User: The target is human ENPP4, a nucleotide-hydrolyzing enzyme, and the binder is a nanobody.

Target sequence: LPPKLLLVSFDGFRADYLKNYEFPHLQNFIKEGVLVEHVKNVFITKTFPNHYSIVTGLYEESHGIVANSMYDAVTKKHFSDSNDKDPFWWNEAVPIWVTNQLQENRSSAAAMWPGTDVPIHDTISSYFMNYNSSVSFEERLNNITMWLNNSNPPVTFATLYWEEPDASGHKYGPEDKENMSRVLKKIDDLIGDLVQRLKMLGLWENLNVIITSDHGMTQCSQDRLINLDSCIDHSYYTLIDLSPVAAILPKINRTEVYNKLKNCSPHMNVYLKEDIPNRFYYQHNDRIQPIILVADEGWTIVLNESSQKLGDHGYDNSLPSMHPFLAAHGPAFHKGYKHSTINIVDIYPMMCHILGLKPHPNNGTFGHTKCLLVDQWCI

Starting nanobody: QVQLVESGGGLVQPGGSLRLSCVASGFTFDSSDYYAIGWFRQAPGKEREGLSSISGSSEGYTSYSDSVKGRFTISRDNAKNTVYLQMNSLKPEDTAVYYCAAGEYIRGSDYWTYDYWGQGTQVTVSS

Predicted starting complex, target first:
């Protein structure tokens, strides 16, 4: 029987939520499986880039989804939440569901994972849902489990995406213990429902399940605003993305725009593209704009003096507040094993190994995750 | 088209109570946690301040700012497509124009925003 894998993401699930809140269902899942306490994600620490990094094993500069808002100067195309369906944006890499779908006698399924409702290299999963945030977790789970149980050729790789706790983290901020406790309890109940459904359908014993996330969340405040309009006239540039990493396309001489911005705030770093720190692996793609602004943690770049944000992400990927976790259970994984840290790009070669797929060239290191797997010599 | 209309403002003595209403059209409350109606206020010469919100889902989750928690209560009536703000123990500092606003979460923007605003209703707390 071919091995099967379900990859689940709860968007914006900060790693230390596991220590600061109670998760009886998730803790039972971990107790019988593995936990990676911190996953170091890719810069920028945004949703679309990090979800694509998980499934390609690539840094953002290599897979081409470099932000949630992008502009390509040659084609004059814009990418955004309402304009994400053009394969042009996604075709710089091959995600694992495409590789899996192309195998003889296998198929892929997807419930809302970013990019799964787009044909990439002319390939889309046989079973997928068009993205719609109004579709309940239960309906997403019902579709995924139906496809895992009743498809020919069999579904061997499936993805499931949920918007929480990201939505609530933005709305309330991670420091709002009352609201975040309620939201995280609801997520734990959803994890309990997931496990129970898989058991009831006879899938639990032979299905590998990874539960992870793309990034964390940090607290924002009206006291921590960086007002761009006070530093530079908006007529001098085109704003491709705003906060916490602003993407600036100069309309005048780039050096002149840089000079107007470099002293705007002590709480913001201003980089010419070639000066972006090498540790970000965020330079070698035409979709990265000539100037980027990187706010300090908890600071918000604005065009006016107000912001409704109480929580945000996108900051430096070295910040613990930006890191998600990974938990996994199934026949490929040890039981009761805890690991401290992996890189988010390491998940891809591990998944390829579990599925018996040849990975495309990528930035992950299989050795970082091999101790999670029962069939590997950890030393 | 989303429209929001506030009512119930007026003059009240310190320690008194008022109940504000926000009637929505073009918007349905029992949709999801990704939609919300919030109450805001703005005193002369001050920035607009968020006070309370209630989610669009059937559970109707609420939040409150520290400045009003314990004194103000948000609620809704789905049949009337109306959100209420019950304001008790009013203080002169509560004097402001009160607004309701409708907001949503959009995954790809990683952003919560209130895009639709009412015209506002005046609340004056004075002895």
């Amino acid at each position: 029987l071919p091995p099967k894998l379900l990859l689940v993401s709860f968007d914006g699930f900060r790693a230390d939520y596991l220590k600061n809140y109670e998760f009886p269902h998730l803790q039972n899942f971990i107790k019988e499986g593995v936990l990676v306490e911190h996953v170091k994600n890719v810069f920028i620490t945004k949703t679309f880039p990090n979800h694509y990094s998980i499934v390609t094993g690539l840094y953002e500069e290599s897979h081409g989804i470099v932000a949630n808002s992008m502009y390509d100067a040659v084609t004059k195309k814009h990418f955004s939440d309402s304009n994400d369906k053009d394969p042009f944006w996604w075709n710089e890499a091959v995600p694992i569901w495409v590789t899996n779908q192309l195998q003889e006698n296998r198929s892929s399924a997807a419930a809302m994972w970013p990019g799964t409702d787009v044909p990439i290299h002319d390939t889309i999963s046989s079973y997928f849902m068009n993205y719609n945030s109004s579709v309940s977790f239960e309906e997403r789970l019902n579709n995924i489990t139906m496809w895992l149980n009743n498809s020919n050729p069999p579904v061997t790789f499936a993805t499931l995406y949920w918007e929480e706790p990201d939505a609530s983290g933005h709305k309330y901020g991670p420091e709002d213990k009352e609201n975040m406790s309620r939201v995280l309890k609801k997520i734990d109940d959803l994890i309990g429902d997931l496990v129970q459904r898989l058991k009831m359908l006879g899938l639990w014993e032979n299905l590998n399940v990874i539960i992870t996330s793309d990034h964390g969340m940090t607290q924002c405040s009206q006291d921590r605003l960086i007002n761009l309009d006070s530093c530079i006239d908006h007529s001098y540039y085109t704003l491709i993305d705003l906060s916490p990493v602003a993407a600036i396309l100069p309309k005048i001489n780039r050096t002149e725009v840089y000079n107007k911005l470099k002293n705007c705030s002590p709480h913001m770093n201003v980089y010419l593209k070639e000066d972006i720190p090498n540790r970000f692996y965020y330079q070698h793609n035409d979709r990265i704009q000539p100037i980027i602004l990187v706010a300090d943690e908890g600071w918000t770049i604005v065009l006016n003096e107000s912001s409704q944000k109480l929580g945000d992400h996108g900051y430096d990927n070295s910040l613990p507040s930006m890191h998600p976790f990974l938990a996994a259970h199934g026949p490929a994984f040890h039981k009761g094993y805890k690991h401290s840290t992996i890189n988010i790009v390491d998940i891809y070669p591990m998944m390829c190994h579990i599925l018996g797929l040849k990975p495309h060239p990528n930035n992950g290191t299989f050795g970082h995750t091999k101790c999670l797997l029962v069939d590997q010599w950890c030393i | 088209q989303v429209q929001l209309v506030e009512s119930g403002g007026g003059l009240v003595q310190p320690g008194g109570s008022l109940r504000l209403s926000c009637v929505a059209s073009g918007f349905t409350f029992d949709s999801s946690d990704y939609y919300a109606i919030g109450w805001f206020r703005q005193a002369p010469g001050k920035e607009r301040e968020g006070l309370s919100s209630i989610s669009g889902s059937s559970e109707g989750y609420t939040s409150y700012s520290d400045s009003v928690k314990g004194r103000f209560t948000i609620s809704r009536d789905n049949a009337k497509n109306t959100v209420y703000l019950q304001m008790n123990s009013l203080k002169p500092e509560d004097t402001a124009v009160y607004y309701c606003a409708a907001g949503e979460y959009i995954r790809g923007s990683d952003y919560w925003t209130y895009d639709y605003w009412g015209q506002g209703t005046q609340v004056t707390v004075s002895s």

Which part of the target are we looking at?

Expert: The site includes a helical stretch carrying target A167, S168, H170, K171 and Y172, and further helical residues R182, V183 and K186. Target Y161 and W162 lie in a strand, while loops supply D81, S133, S134, E163, E164, Q308 and K309, among others.

Every structure and ranking here is a prediction drawn from a modeled interface, not a measurement. Numbering runs sequentially along each chain, with no antibody scheme. Each mutant is built on and compared with the best design so far, called the template. At first that is the starting nanobody, which has no reliable predicted placement on the target.

User: What does I106V do?

Expert: It ranks just as poorly as the template. The swap trims a methyl group from a branched hydrophobic side chain in CDR3. Neither version settles into a dependable pose, so there are no contacts to compare, and the template keeps I106.

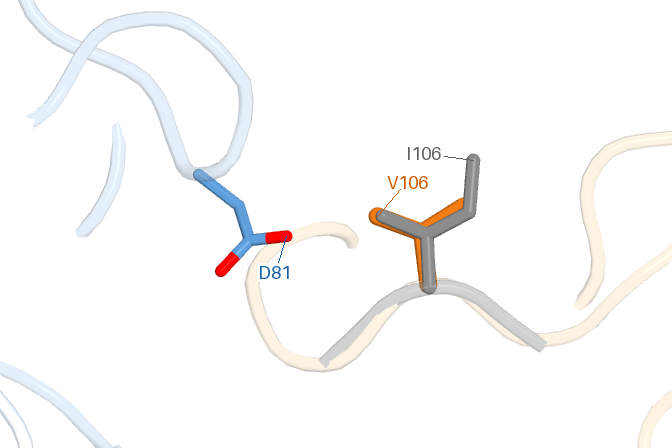
Binder swap I106V is shown with target D81, with the old side chain in gray, the new one in orange and the target in blue. In every panel, a dashed line is a polar contact in that particular model; the text goes by what most predictions agree on, which may be fewer bonds.

User: How about D30S/S31G/S57K?

Expert: The ranking stays equally poor. CDR1 loses a negative charge and gains a flexible glycine, while CDR2 gains a positive charge. The nanobody's placement remains uncertain, so contacts cannot explain the result, and the mutant is set aside.

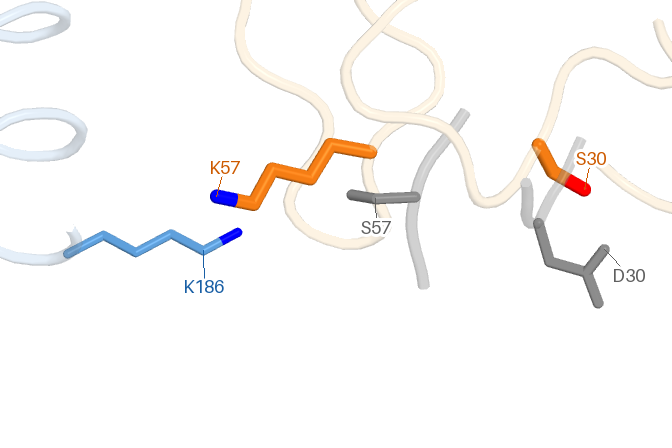
Binder swaps S57K and D30S are shown with target K186.

User: What happens with Y34F/S55Y?

Expert: This mutant ranks far better and becomes the template. There is now a well-defined predicted pose. In CDR1, binder F34 rests against target S133, W162, E163, E164 and A167. In CDR2, binder Y55 hydrogen-bonds to target S168 and lies against K171 and Y172.

Removing the hydroxyl at position 34 may let the ring fit without burying a polar group, and tyrosine at 55 offers reach and packing surface that serine lacks. The swaps arrive together, so neither can take the credit alone.

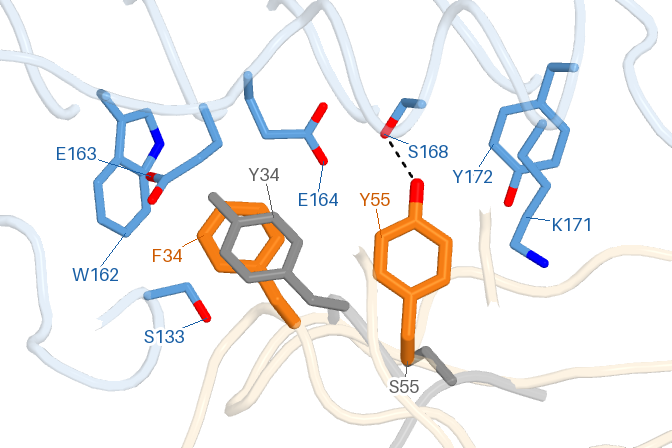
Binder swaps Y34F and S55Y are shown with target S133, W162, E163, E164, S168, K171 and Y172.

User: And S31G by itself?

Expert: It ranks worse, so S31 stays. This CDR1 position only grazes target S134, whether it holds serine or glycine. Elsewhere, hydrogen bonds disappear between binder S53 and target K171, the binder T62 backbone and target Y172, and binder R107 and the target M112 backbone. Others form, including one from the binder T62 backbone to target R182. Glycine may loosen the loop and shift the pose, but its own contacts do not explain the drop.

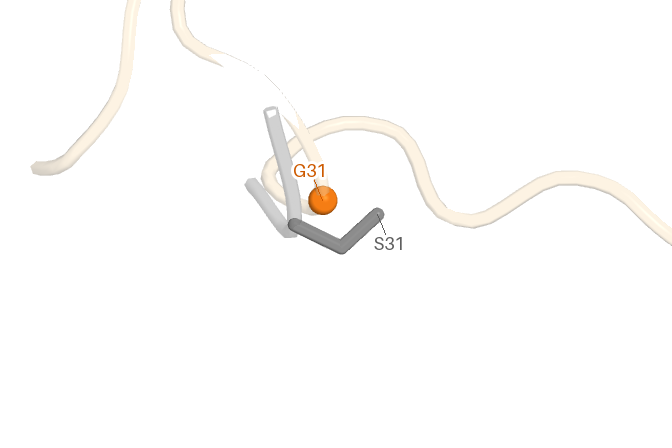
Binder swap S31G is shown with no target residue close enough to draw.

User: How does G103D fare?

Expert: It probably ranks worse, and the template keeps G103. Neither residue makes a lasting target contact from this CDR3 position. Binder E59 gains a salt bridge to target R182, and binder E104 gains hydrogen bonds to target S133 and S134. The losses include the bond from binder Y55 to target S168 and the packing of binder W112 against target A167. Any penalty seems indirect, perhaps because aspartate changes the loop's shape.

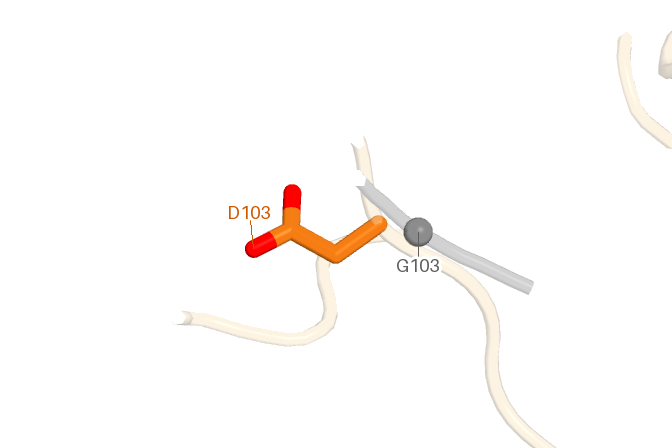
Binder swap G103D is shown with no target residue near enough to include.

User: What about G60S/Y61F?

Expert: The mutant ranks about level with the template and is not adopted. In CDR2, binder G60 only brushes target R182, whereas S60 hydrogen-bonds to it through the binder backbone. Binder F61 lies against target R182 and V183 just as tyrosine does, suggesting that the ring supplies this packing without needing the hydroxyl. Salt bridges also appear from binder D33 to target K186 and binder E59 to target R182, with no evident benefit.

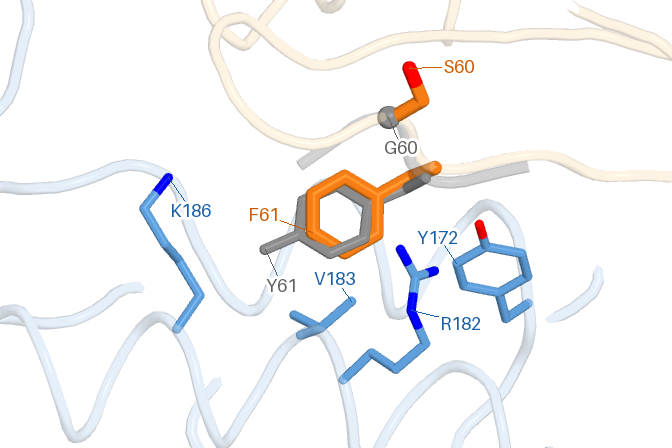
Binder swaps Y61F and G60S are shown with target Y172, R182, V183 and K186.

User: What comes of Y55Q/Y61E?

Expert: That pair ranks worse, and both tyrosines stay. Binder Q55 merely skims target K171, giving up the hydrogen bond to S168 and the packing against K171 and Y172. Binder E61 still leans on target R182 and forms salt bridges with R182 and K186, but loses V183. Pairing charges here apparently fails to make up for the lost rings, perhaps because exposed salt bridges compete with water. The cost cannot be divided between the two swaps.

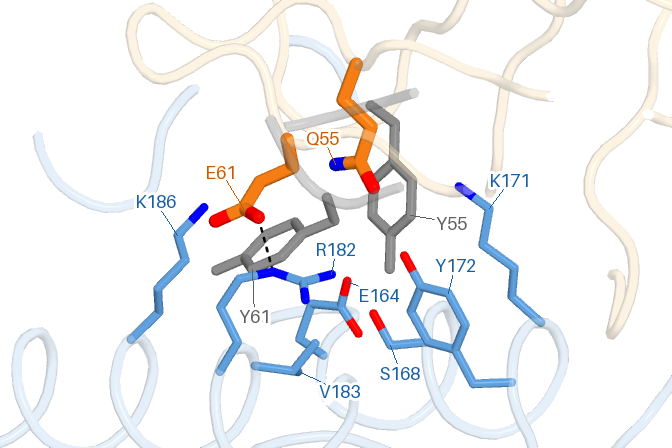
Binder swaps Y61E and Y55Q are shown with target S168, K171, Y172, R182, V183 and K186.

User: Where does D30S/Y111L land?

Expert: It ranks better, and both swaps enter the template. In CDR3, binder Y111 sits against target Q308, while L111 meets both Q308 and K309. Leucine may suit the hydrocarbon portions of those side chains. Next door, binder D110 gains a hydrogen bond to target H170, although binder S109 loses its bond to target D81. Binder position 30 has no persistent contact before or after, but removing its charge could still contribute.

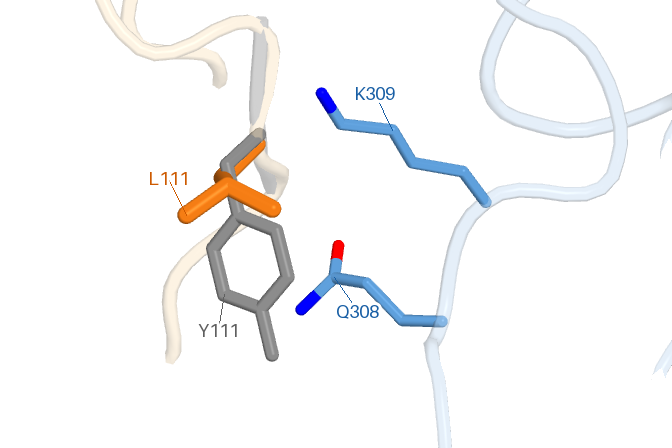
Binder swap Y111L is shown with target Q308 and K309.

User: What does G60S do alone?

Expert: The ranking is essentially unchanged, so G60 remains. Glycine has no stable target contact in this template, and binder S60 again makes a backbone hydrogen bond to target R182. An added bond need not help, since it may simply replace one made with water.

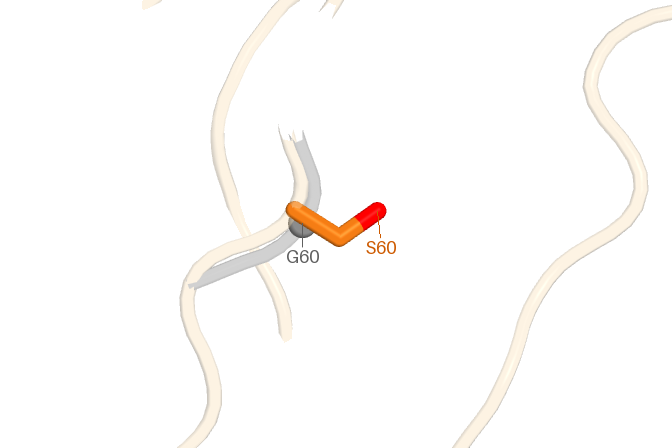
Binder swap G60S is shown with no target residue drawn.

User: And S53D/Y61F/L111H?

Expert: This combination ranks worse and is dropped. In CDR2, binder D53 turns serine's hydrogen bond with target K171 into a salt bridge, and binder F61 retains the packing against target R182 and V183. Binder H111, however, loses leucine's fit against target Q308 and hardly reaches K309. Binder Y55 also loses its contacts with target S168 and Y172 while gaining a hydrogen bond to E164. The more polar histidine is a plausible cause, but this mutant does not isolate it.

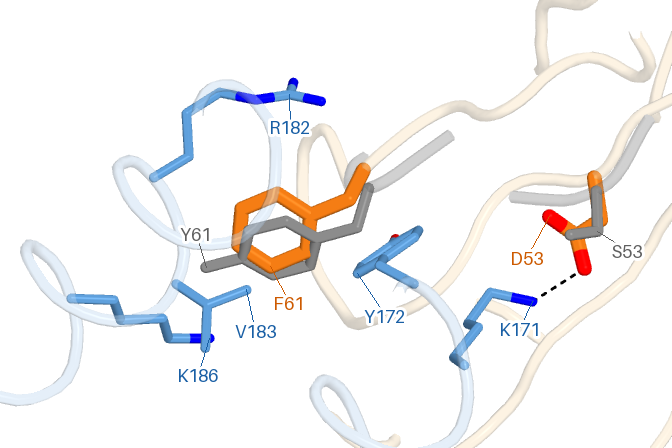
Binder swaps Y61F and S53D are shown with target K171, Y172, R182, V183 and K186.

User: What is the result of F34N?

Expert: It ranks far worse, and the template keeps F34. The phenyl ring spans target S133, W162, E163, E164 and A167. Asparagine still touches target S133 and E163, hydrogen-bonding to E163 and to the S133 backbone, but leaves W162, E164 and A167 behind. Further off, binder Y55 loses its packing against target Y172, and binder D110 and W112 lose hydrogen bonds to target H170 and A167, respectively. Because this is a single swap, it strongly suggests that broad nonpolar packing here anchors the pose in a way a small amide cannot.

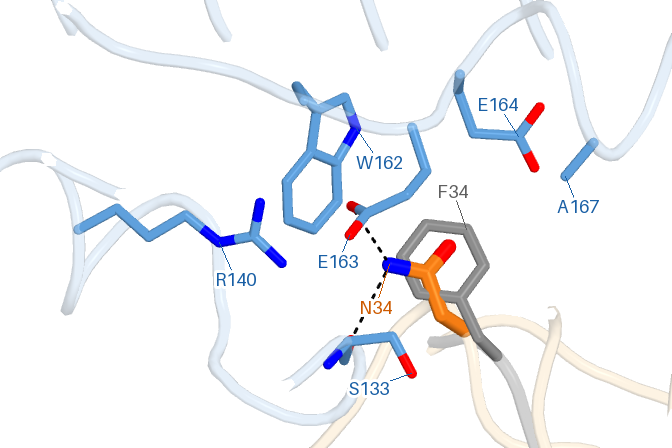
Binder swap F34N is shown with target S133, R140, W162, E163, E164 and A167.

User: How does Y35S/S53D compare?

Expert: It ranks slightly better and becomes the template. In CDR1, binder Y35 makes only glancing contact with target S134, and S35 has no consistent partner. Binder D53 again replaces a hydrogen bond to target K171 with a salt bridge. That charge pairing may help, but D53 also appears in a mutant that ranks worse, and removing the bulky tyrosine could account for some or all of this small gain.

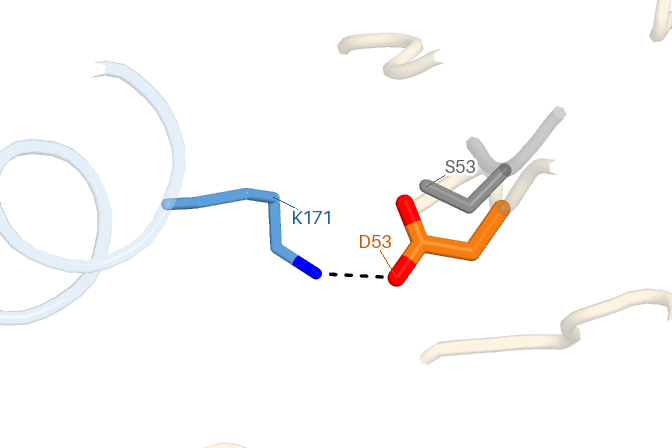
Binder swap S53D is shown with target K171.

User: What about S31G/G60S/Y61F?

Expert: There is little difference in rank, and the template stands. Binder G31 brushes target S134, where serine now has no regular contact. Binder S60 adds its backbone bond to target R182, binder F61 extends the ring's packing from target R182 and V183 to K186, and binder D33 forms a salt bridge with that lysine. These additions bring no clear gain. Since S31G alone ranks worse on an earlier template, its effect may depend on the surrounding sequence.

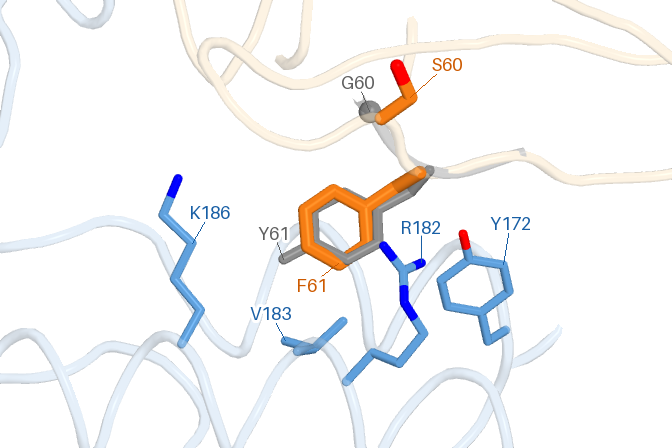
Binder swaps Y61F and G60S are shown with target Y172, R182, V183 and K186.

User: How does Y55W/W112V turn out?

Expert: It ranks about the same and is not carried forward. Binder W55 lies against target A167 and K171, without tyrosine's contacts to S168 and Y172. In CDR3, binder V112 falls out of steady contact, whereas W112 presses against target A167 and K171 and hydrogen-bonds to the A167 backbone. The new tryptophan thus meets the residues that the old one leaves. That may be compensation, though neither swap is seen alone.

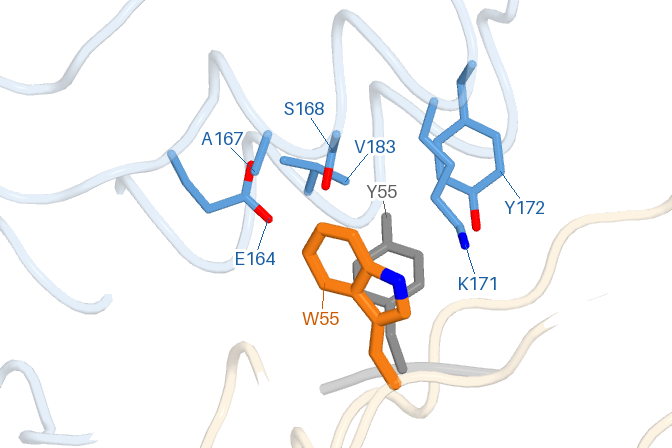
Binder swap Y55W is shown with target E164, A167, S168, K171, Y172 and V183.

User: Which design ranks best overall?

Expert: The one carrying D30S/Y34F/Y35S/S53D/S55Y/Y111L. It ranks far better than the start, and its interface is predicted with confidence.

Final nanobody: QVQLVESGGGLVQPGGSLRLSCVASGFTFSSSDFSAIGWFRQAPGKEREGLSDIYGSSEGYTSYSDSVKGRFTISRDNAKNTVYLQMNSLKPEDTAVYYCAAGEYIRGSDLWTYDYWGQGTQVTVSS

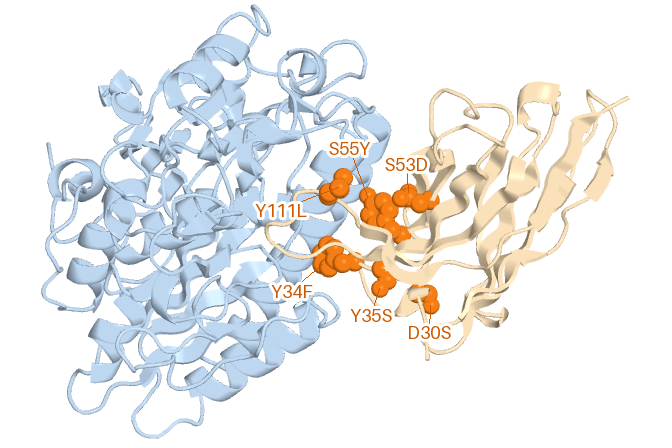
The whole final complex is shown with the target in pale blue, the binder in pale orange and side chains that differ from the start as orange spheres.

User: So what does this target want from a binder?

Expert: The predictions favor aromatic packing supported by polar contacts. The clearest case is phenylalanine at binder position 34, against target W162 and its neighbors. Binder Y55 and W112 cover the helical stretch around target K171, though tryptophan at 55 with valine at 112 ranks similarly. Either tyrosine or phenylalanine at binder 61 fits against target R182 and V183. Leucine at binder 111, near target K309, and aspartate at binder 53, opposite target K171, are favored too, but only as parts of paired swaps with serine at binder 30 and 35, respectively.

CDR3 supplies further contacts that no swap tests directly. Binder Y105 lies against target A167 and H170, binder R107 rests among target F48, P114, Y131 and Y161 while pairing with D84, and binder D110 pairs with target K46.

On the binder, the predictions argue most strongly against a small polar residue such as asparagine at 34, and also against trading both rings at 55 and 61 for polar side chains. They suggest caution with glycine at 31, aspartate at 103 and histidine at 111. Overall, they favor preserving broad packing over exchanging it for extra hydrogen bonds or salt bridges.